The target was an ABC transporter ATP binding domain from Actinomycetes.

Target sequence: MAALEIRDLHKHYDDFHALDGANLTVPDGSLYGLLGPNGAGKTTLMKAVTGLRHPTSGHISLFGRPYERRLLTQVGALLESPGLWTQLDAVSHLRIHARLRGVPETRIGEVLSLMNLTEVSTRKVAKYSLGMRWRLGIAIALLGRPRLVVLDEPMNGLDPVGIRDMRATLRALTAAGTTVMVSSHQLAEIAHICDHVGVLVAGRTAYEGPLPGLAVDGDLEQGFFRLLEKAGSAVR

Starting nanobody (VHH), numbered sequentially along the chain: QVQLVESGGGLVQPGGRLRLSCAASGFTGSAMALQWYRQSPGTERELVAAIRIVLGSLDYGDSVKGRFTISRDNAKTTVYLEMNSLKPEDTATYYCSAVYKLRQYWGRGTQVTVSS

Structure prediction before any mutation:
Amino acid sequence: MAALEIRDLHKHYDDFHALDGANLTVPDGSLYGLLGPNGAGKTTLMKAVTGLRHPTSGHISLFGRPYERRLLTQVGALLESPGLWTQLDAVSHLRIHARLRGVPETRIGEVLSLMNLTEVSTRKVAKYSLGMRWRLGIAIALLGRPRLVVLDEPMNGLDPVGIRDMRATLRALTAAGTTVMVSSHQLAEIAHICDHVGVLVAGRTAYEGPLPGLAVDGDLEQGFFRLLEKAGSAVR
Amino acid sequence: QVQLVESGGGLVQPGGRLRLSCAASGFTGSAMALQWYRQSPGTERELVAAIRIVLGSLDYGDSVKGRFTISRDNAKTTVYLEMNSLKPEDTATYYCSAVYKLRQYWGRGTQVTVSS
Repeated sequence: MAALEIRDLHKHYDDFHALDGANLTVPDGSLYGLLGPNGAGKTTLMKAVTGLRHPTSGHISLFGRPYERRLLTQVGALLESPGLWTQLDAVSHLRIHARLRGVPETRIGEVLSLMNLTEVSTRKVAKYSLGMRWRLGIAIALLGRPRLVVLDEPMNGLDPVGIRDMRATLRALTAAGTTVMVSSHQLAEIAHICDHVGVLVAGRTAYEGPLPGLAVDGDLEQGFFRLLEKAGSAVR
Repeated sequence: QVQLVESGGGLVQPGGRLRLSCAASGFTGSAMALQWYRQSPGTERELVAAIRIVLGSLDYGDSVKGRFTISRDNAKTTVYLEMNSLKPEDTATYYCSAVYKLRQYWGRGTQVTVSS
């Protein structure tokens, strides 16, 4: 039913409330967009889901079960630009990560093929486009056969060709049965590819549902803008 | 170039069985998923069964669980759908699909008709 459920999630850093009542339901097999302005808590939420941050309060469920560390073997994450060593090739990166995680060597060839990197797998990453580097980062995240993949701002900094290729990658993953959650601060990126959207503003969920339900008078931008203004008034 | 060619459709009585085959060619690496979909006139195409290679698992639509089985041969050139205990509601065009090199490909379909 749901790959990820978040209920009344809070995260405080002293007086700063990075999350202040976040609620999300990510359907299994969906391409889910986490939309919100920079500073809205998107990265904090994703770090909580992936175990990099402990929430102050609230609940997270993965795959229909209450959160526990063992479930993270089924979660792949790329929460920052791919941190790759440009003098190494893709095979070397994948071998290092596979060994650290106890993943069989045969998986390396599989994820290279899945991400369409086989023919460039021995080329130094220095010669990769940014889009190819993102595909390698995703291949690393796929080593453990995750049911959920979480990507923080995956289109940021890409040129138009790179954005097209990233959209194709995200759609292919979900068509193949993987649940994918992507963050963005730009409505246009979400509107092109996502089935469901959660809008986060000032650490709170302002909307969740099918993308068309965000629209006001058929206008997605107007709907998004109204949520931003409403949340600003409420947070005084 | 990727090609998917379905065969094995036909007319069958309720309670009967059929095996659909999908000859898959043009793959130079691993597919992400191999799938069967179906569509009746006036409805949306629905997933029937999948080999989810990315996840290492199988998936079935609720209406066909326990009756249908997806598999592929050892040479990985043919995808099968074994259909048992067929019902009139299973009447549809069945499509083979593959997710490969970041795209989804479709066969032309094969008709299955379950009728008295």

All structures and binding outcomes described here were computational predictions, and none was measured.

The first round tested S30L in binder CDR1, and predicted affinity improved. The original serine had engaged the target through a backbone hydrogen bond to S113. Leucine kept that bond and also laid its side chain against target E110 and L114, both on a helix. The gain probably came from covering the nonpolar surface of L114 and the aliphatic stem of E110, which serine was too short and polar to exploit. S30L was carried forward in the running best.

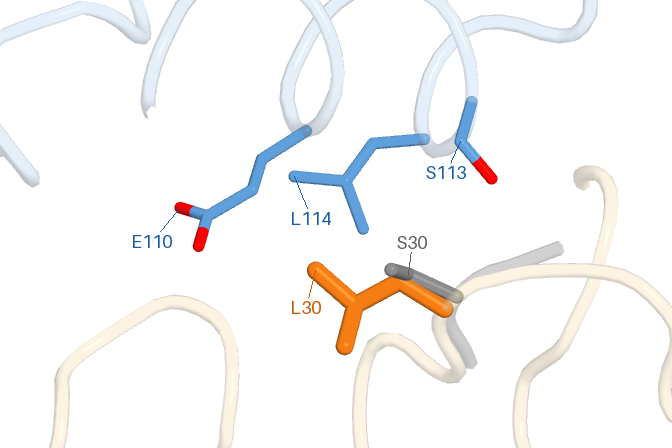
Binder substitution S30L, with the old side chain in gray, the new one in orange, and target E110, S113 and L114 in blue. Here and below, any dashes link polar atoms that lie close in one sampled model; the text counts only contacts that most of the models share.

Grafting S57R onto the running best left its predicted grip on the target essentially unchanged. Binder S57, in CDR2, had made no consistent contact with the target, and the arginine that replaced it came close to target R147. This brought like charges together without supplying a favorable interaction, although any repulsion was apparently too weak to matter. Serine was retained.

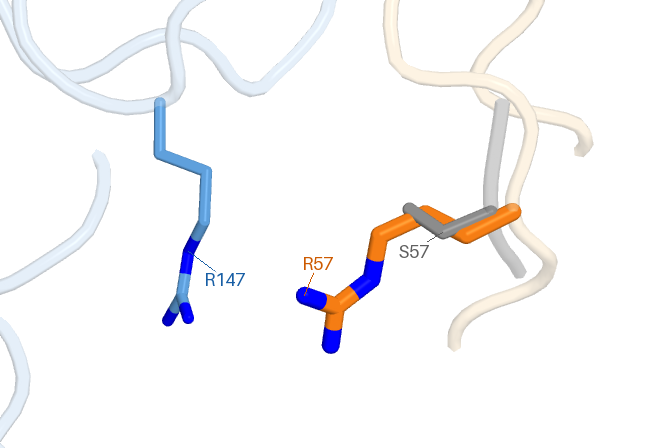
Binder substitution S57R, shown with target R147.

In the third round, L30N was predicted to make the binder stick to the target far less tightly. Leucine at this CDR1 position had rested against target E110 and L114 and formed a backbone hydrogen bond to S113. Asparagine only grazed E110 and S113, the hydrogen bond disappeared, and the binder shifted on the target. Because the two side chains are similar in size, the loss suggested that a polar amide was a poor match for this nonpolar patch. L30 stayed.

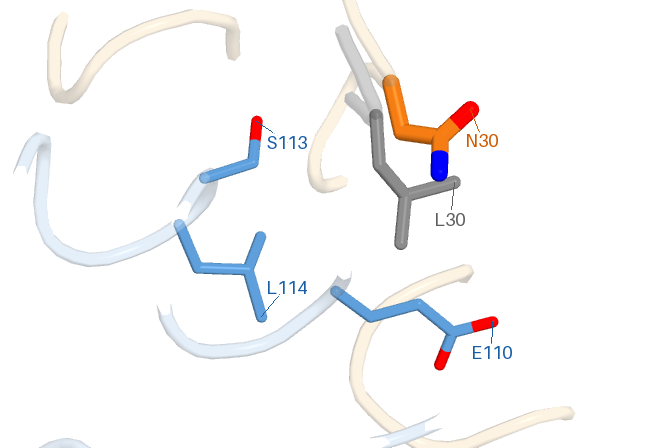
Binder substitution L30N beside target E110, S113 and L114.

The computed outcome of M32F, also in CDR1, was a loss of target engagement. Methionine had contacted target L114, A172 and A176, and phenylalanine kept these contacts while reaching L173. Elsewhere, binder L102 gained contact with target A168, but binder V99 lost contact with target A176. A rigid ring may have fitted between the helical residues less comfortably than flexible methionine, disturbing the neighboring CDR3. The substitution was dropped.

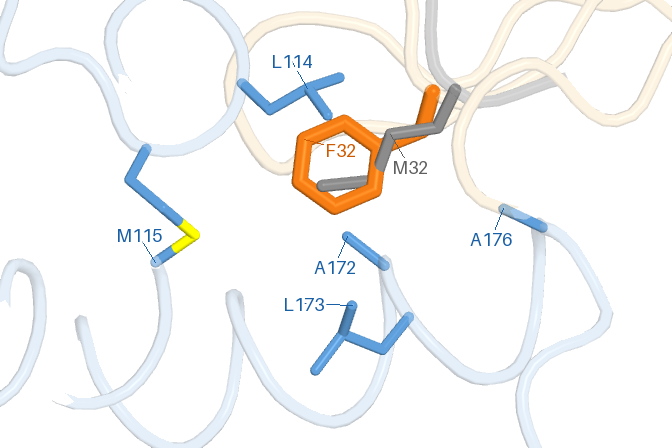
Binder substitution M32F among target L114, M115, A172, L173 and A176.

With Q104E in CDR3, the binder ended up binding better in the model. Glutamine had only brushed target A175, whereas glutamate settled against it. Binder R52 in CDR2 also gained a hydrogen bond to the backbone of target A175 and a contact with A176, while binder Q35 lost its own hydrogen bond to that backbone. Alanine offers no charged partner for glutamate, so the benefit more likely reflected this local rearrangement than a direct charge attraction. Q104E joined S30L in the running best.

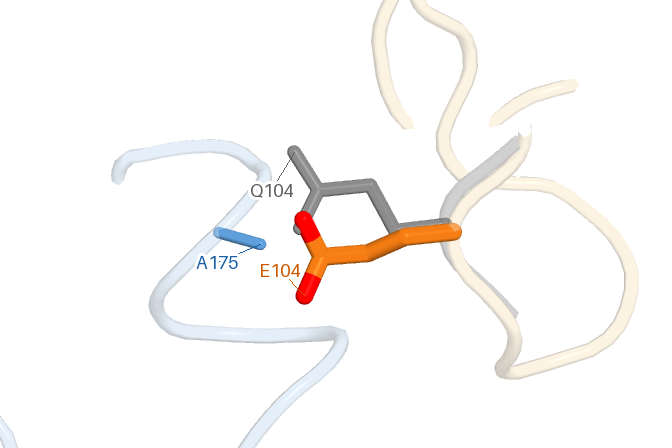
Binder substitution Q104E, shown with target A175.

The K101F change in CDR3 hurt predicted binding severely. Both lysine and phenylalanine lay against target N116, so the direct contact did not explain the difference. Farther away, binder M32 lost contact with target A176, and binder V54 lost both L142 and A176, although binder L102 picked up target A168. Replacing a flexible, charged side chain with an aromatic ring beside a polar target residue may have unsettled the fit across the interface. K101 was kept.

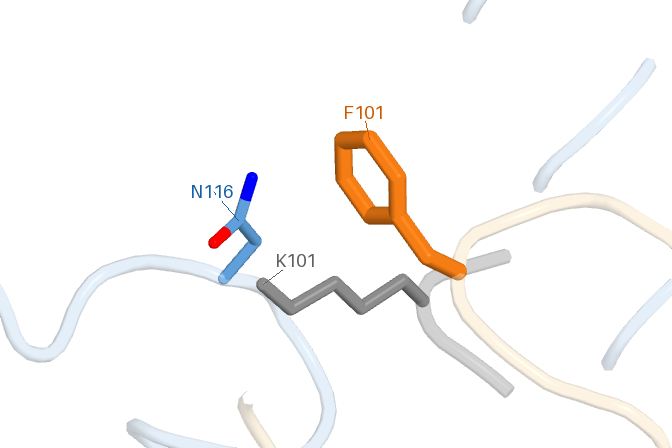
Binder substitution K101F next to target N116.

Predicted affinity was compromised by L55I in the seventh round. Leucine at this CDR2 position had sat against target G177. Isoleucine made only glancing contact with the target loop residues R145, P146, R147, G177 and T178, and the adjacent binder residue V54 lost its contact with target A176. The two side chains are isomers, which pointed to shape as the cause: branching next to the backbone may have kept this part of CDR2 from seating closely. Leucine remained in place.

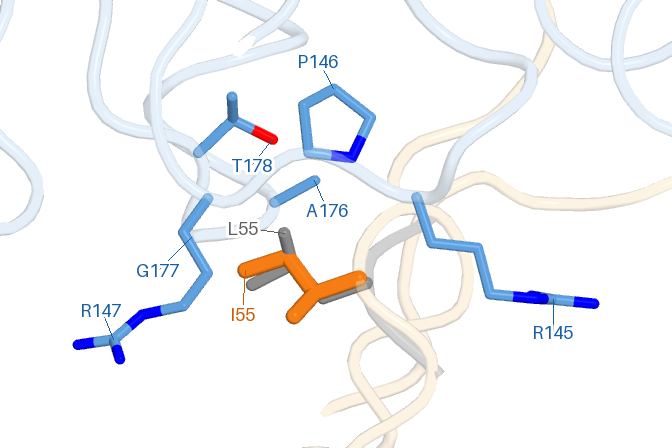
Binder substitution L55I with target R145, P146, R147, A176, G177 and T178.

Introducing A33T into the running best greatly loosened its modelled grip on the target. Alanine and threonine at this CDR1 position both contacted target A176, but with threonine present, binder V99 no longer did. Target A176 was closely surrounded by binder side chains, and there was probably little room for an added methyl and hydroxyl group. The running best kept A33.

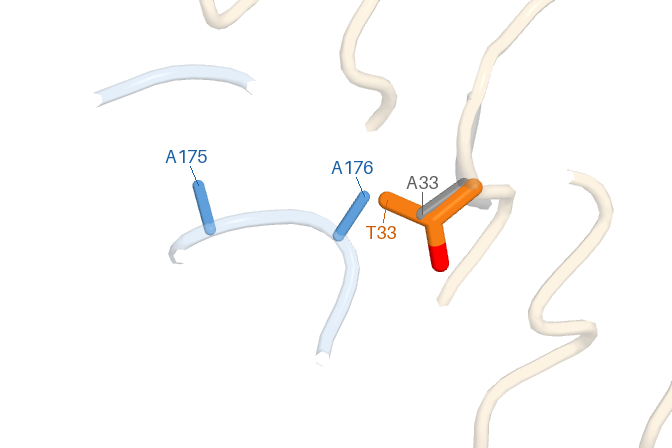
Binder substitution A33T facing target A175 and A176.

L102V, in CDR3, was predicted to make the binder hold the target less tightly. Leucine had contacted target M115, T169 and A172, while valine kept T169 and A172 but exchanged M115 for A168. Binder M32 also lost contact with target A176, and binder V54 with target L142 and A176. The shorter side chain seemed unable to span the distance to M115, and the rest of the interface may have adjusted at a cost. Valine was not adopted.

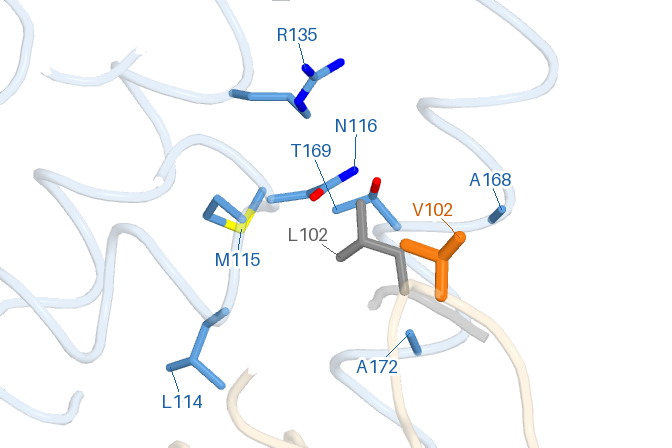
Binder substitution L102V among target residues including M115, A168, T169 and A172.

For predicted engagement of the target, the outcome of K101R was no appreciable change. Arginine preserved the contact that lysine had made with target N116 and added a salt bridge to target E119. The new ion pair brought no evident benefit, perhaps because surface charges give up favorable interactions with water when they pair. Taken with K101F, this suggested that the position suited a long, positively charged side chain. The running best retained lysine.

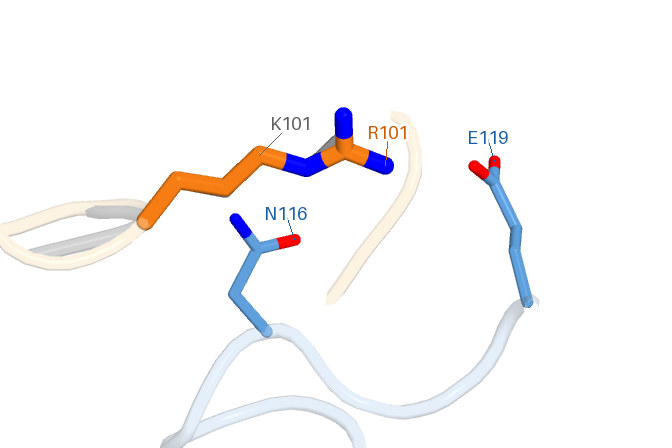
Binder substitution K101R, shown with target N116 and E119.

As for L55E, the binder was expected to bind about as well as before. Leucine had contacted target G177, whereas glutamate leaned against target R147. Binder R52 lost its hydrogen bond to the backbone of target A175 and its contact with A176, and binder I53 lost its backbone hydrogen bond to target R145. An acidic group near R147 may have offset these losses, although no salt bridge was seen. Like leucine, and unlike isoleucine, glutamate is unbranched next to the backbone, which fitted the earlier inference about shape. L55 stayed.

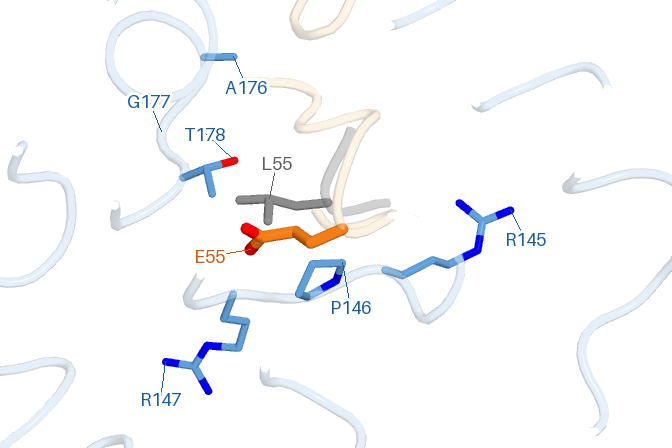
Binder substitution L55E near target residues including R145, R147 and G177.

The E104L change hurt binding in the prediction. Glutamate had rested against target A175, but leucine found no lasting contact with the target. A hydrophobic side chain was therefore not enough to engage this alanine. The position may be partly exposed, allowing glutamate to touch the target with its aliphatic stem while keeping its charge in water. E104 was retained.

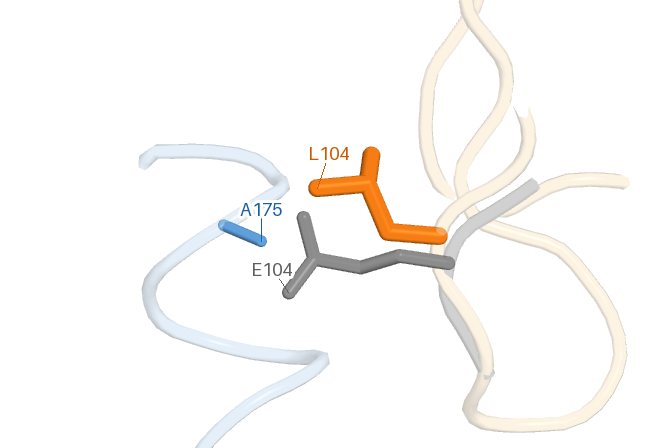
Binder substitution E104L beside target A175.

For L102F in CDR3, predicted affinity improved. Phenylalanine preserved the contacts that leucine had made with target M115, T169 and A172 and extended them to N116, R135 and A168. The ring probably filled a recess that leucine had only partly occupied. This reading agreed with the order of valine, leucine and phenylalanine, in which predicted binding rose with side-chain size. L102F was added to the running best.

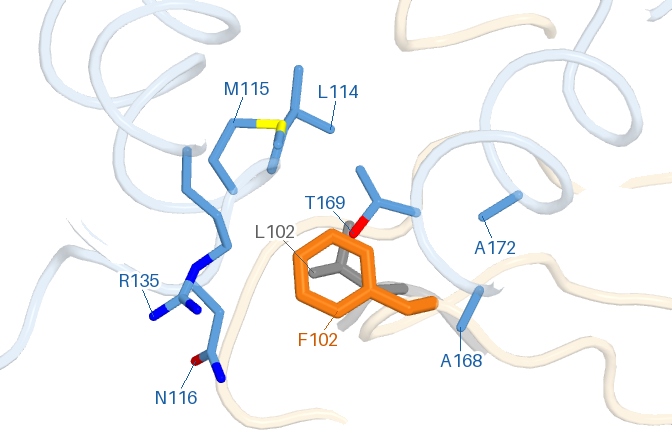
Binder substitution L102F among target L114, M115, N116, R135, A168, T169 and A172.

Placing L30G in the running best loosened its computed grip on the target. Glycine maintained the backbone hydrogen bond to target S113 but lost the side-chain contacts that leucine had made with E110, S113 and L114. This supported the inference that the advantage of leucine lay in its nonpolar side chain. The penalty was milder than that of L30N in the earlier background, possibly because the hydrogen bond survived. L30 was kept.

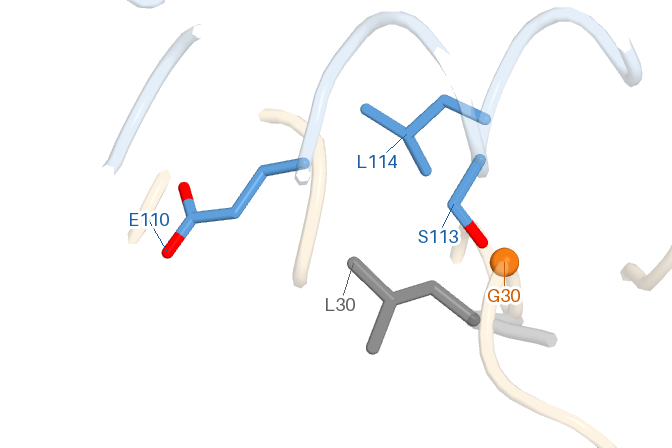
Binder substitution L30G with target E110, S113 and L114.

The best design overall was S30L+Q104E+L102F. It was predicted to bind far better than the starting nanobody, and its interface was modelled with confidence.

Final sequence: QVQLVESGGGLVQPGGRLRLSCAASGFTGLAMALQWYRQSPGTERELVAAIRIVLGSLDYGDSVKGRFTISRDNAKTTVYLEMNSLKPEDTATYYCSAVYKFREYWGRGTQVTVSS

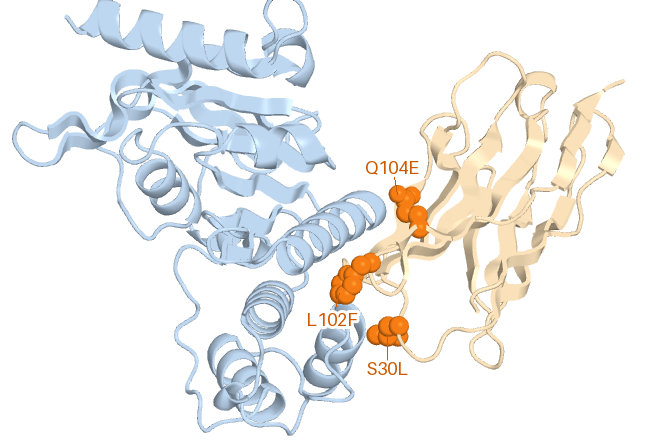
The final complex, with the target in pale blue, the binder in pale orange, and the side chains changed by S30L+Q104E+L102F as orange spheres.

Overall, the predictions favored a binder that covered the target's helical surface around L114, M115, A172 and A176 with nonpolar side chains sized to each site. They favored leucine at binder position 30, against target E110 and L114, and phenylalanine at position 102, reaching from target M115 and R135 to A172. Near target A176, they preferred flexible methionine at binder position 32 and small alanine at 33. Binder V54 and V99 also contacted this surface but were never varied. Among polar binder positions, glutamate was preferred at 104, beside target A175, and lysine or arginine at 101, beside target N116. Backbone hydrogen bonds linked binder L30, I53 and V54 to target S113, R145 and R107, respectively.

The predictions argued most strongly against asparagine at binder position 30, threonine at 33 and phenylalanine at 101. They also disfavored glycine at 30, phenylalanine at 32, isoleucine at 55, valine at 102 and leucine at 104, while new charges at 55 or 57 offered no advantage. Many of the unfavorable substitutions cost another binder residue its contact with target A176, so the models favored adding bulk only where it left the fit around that residue intact.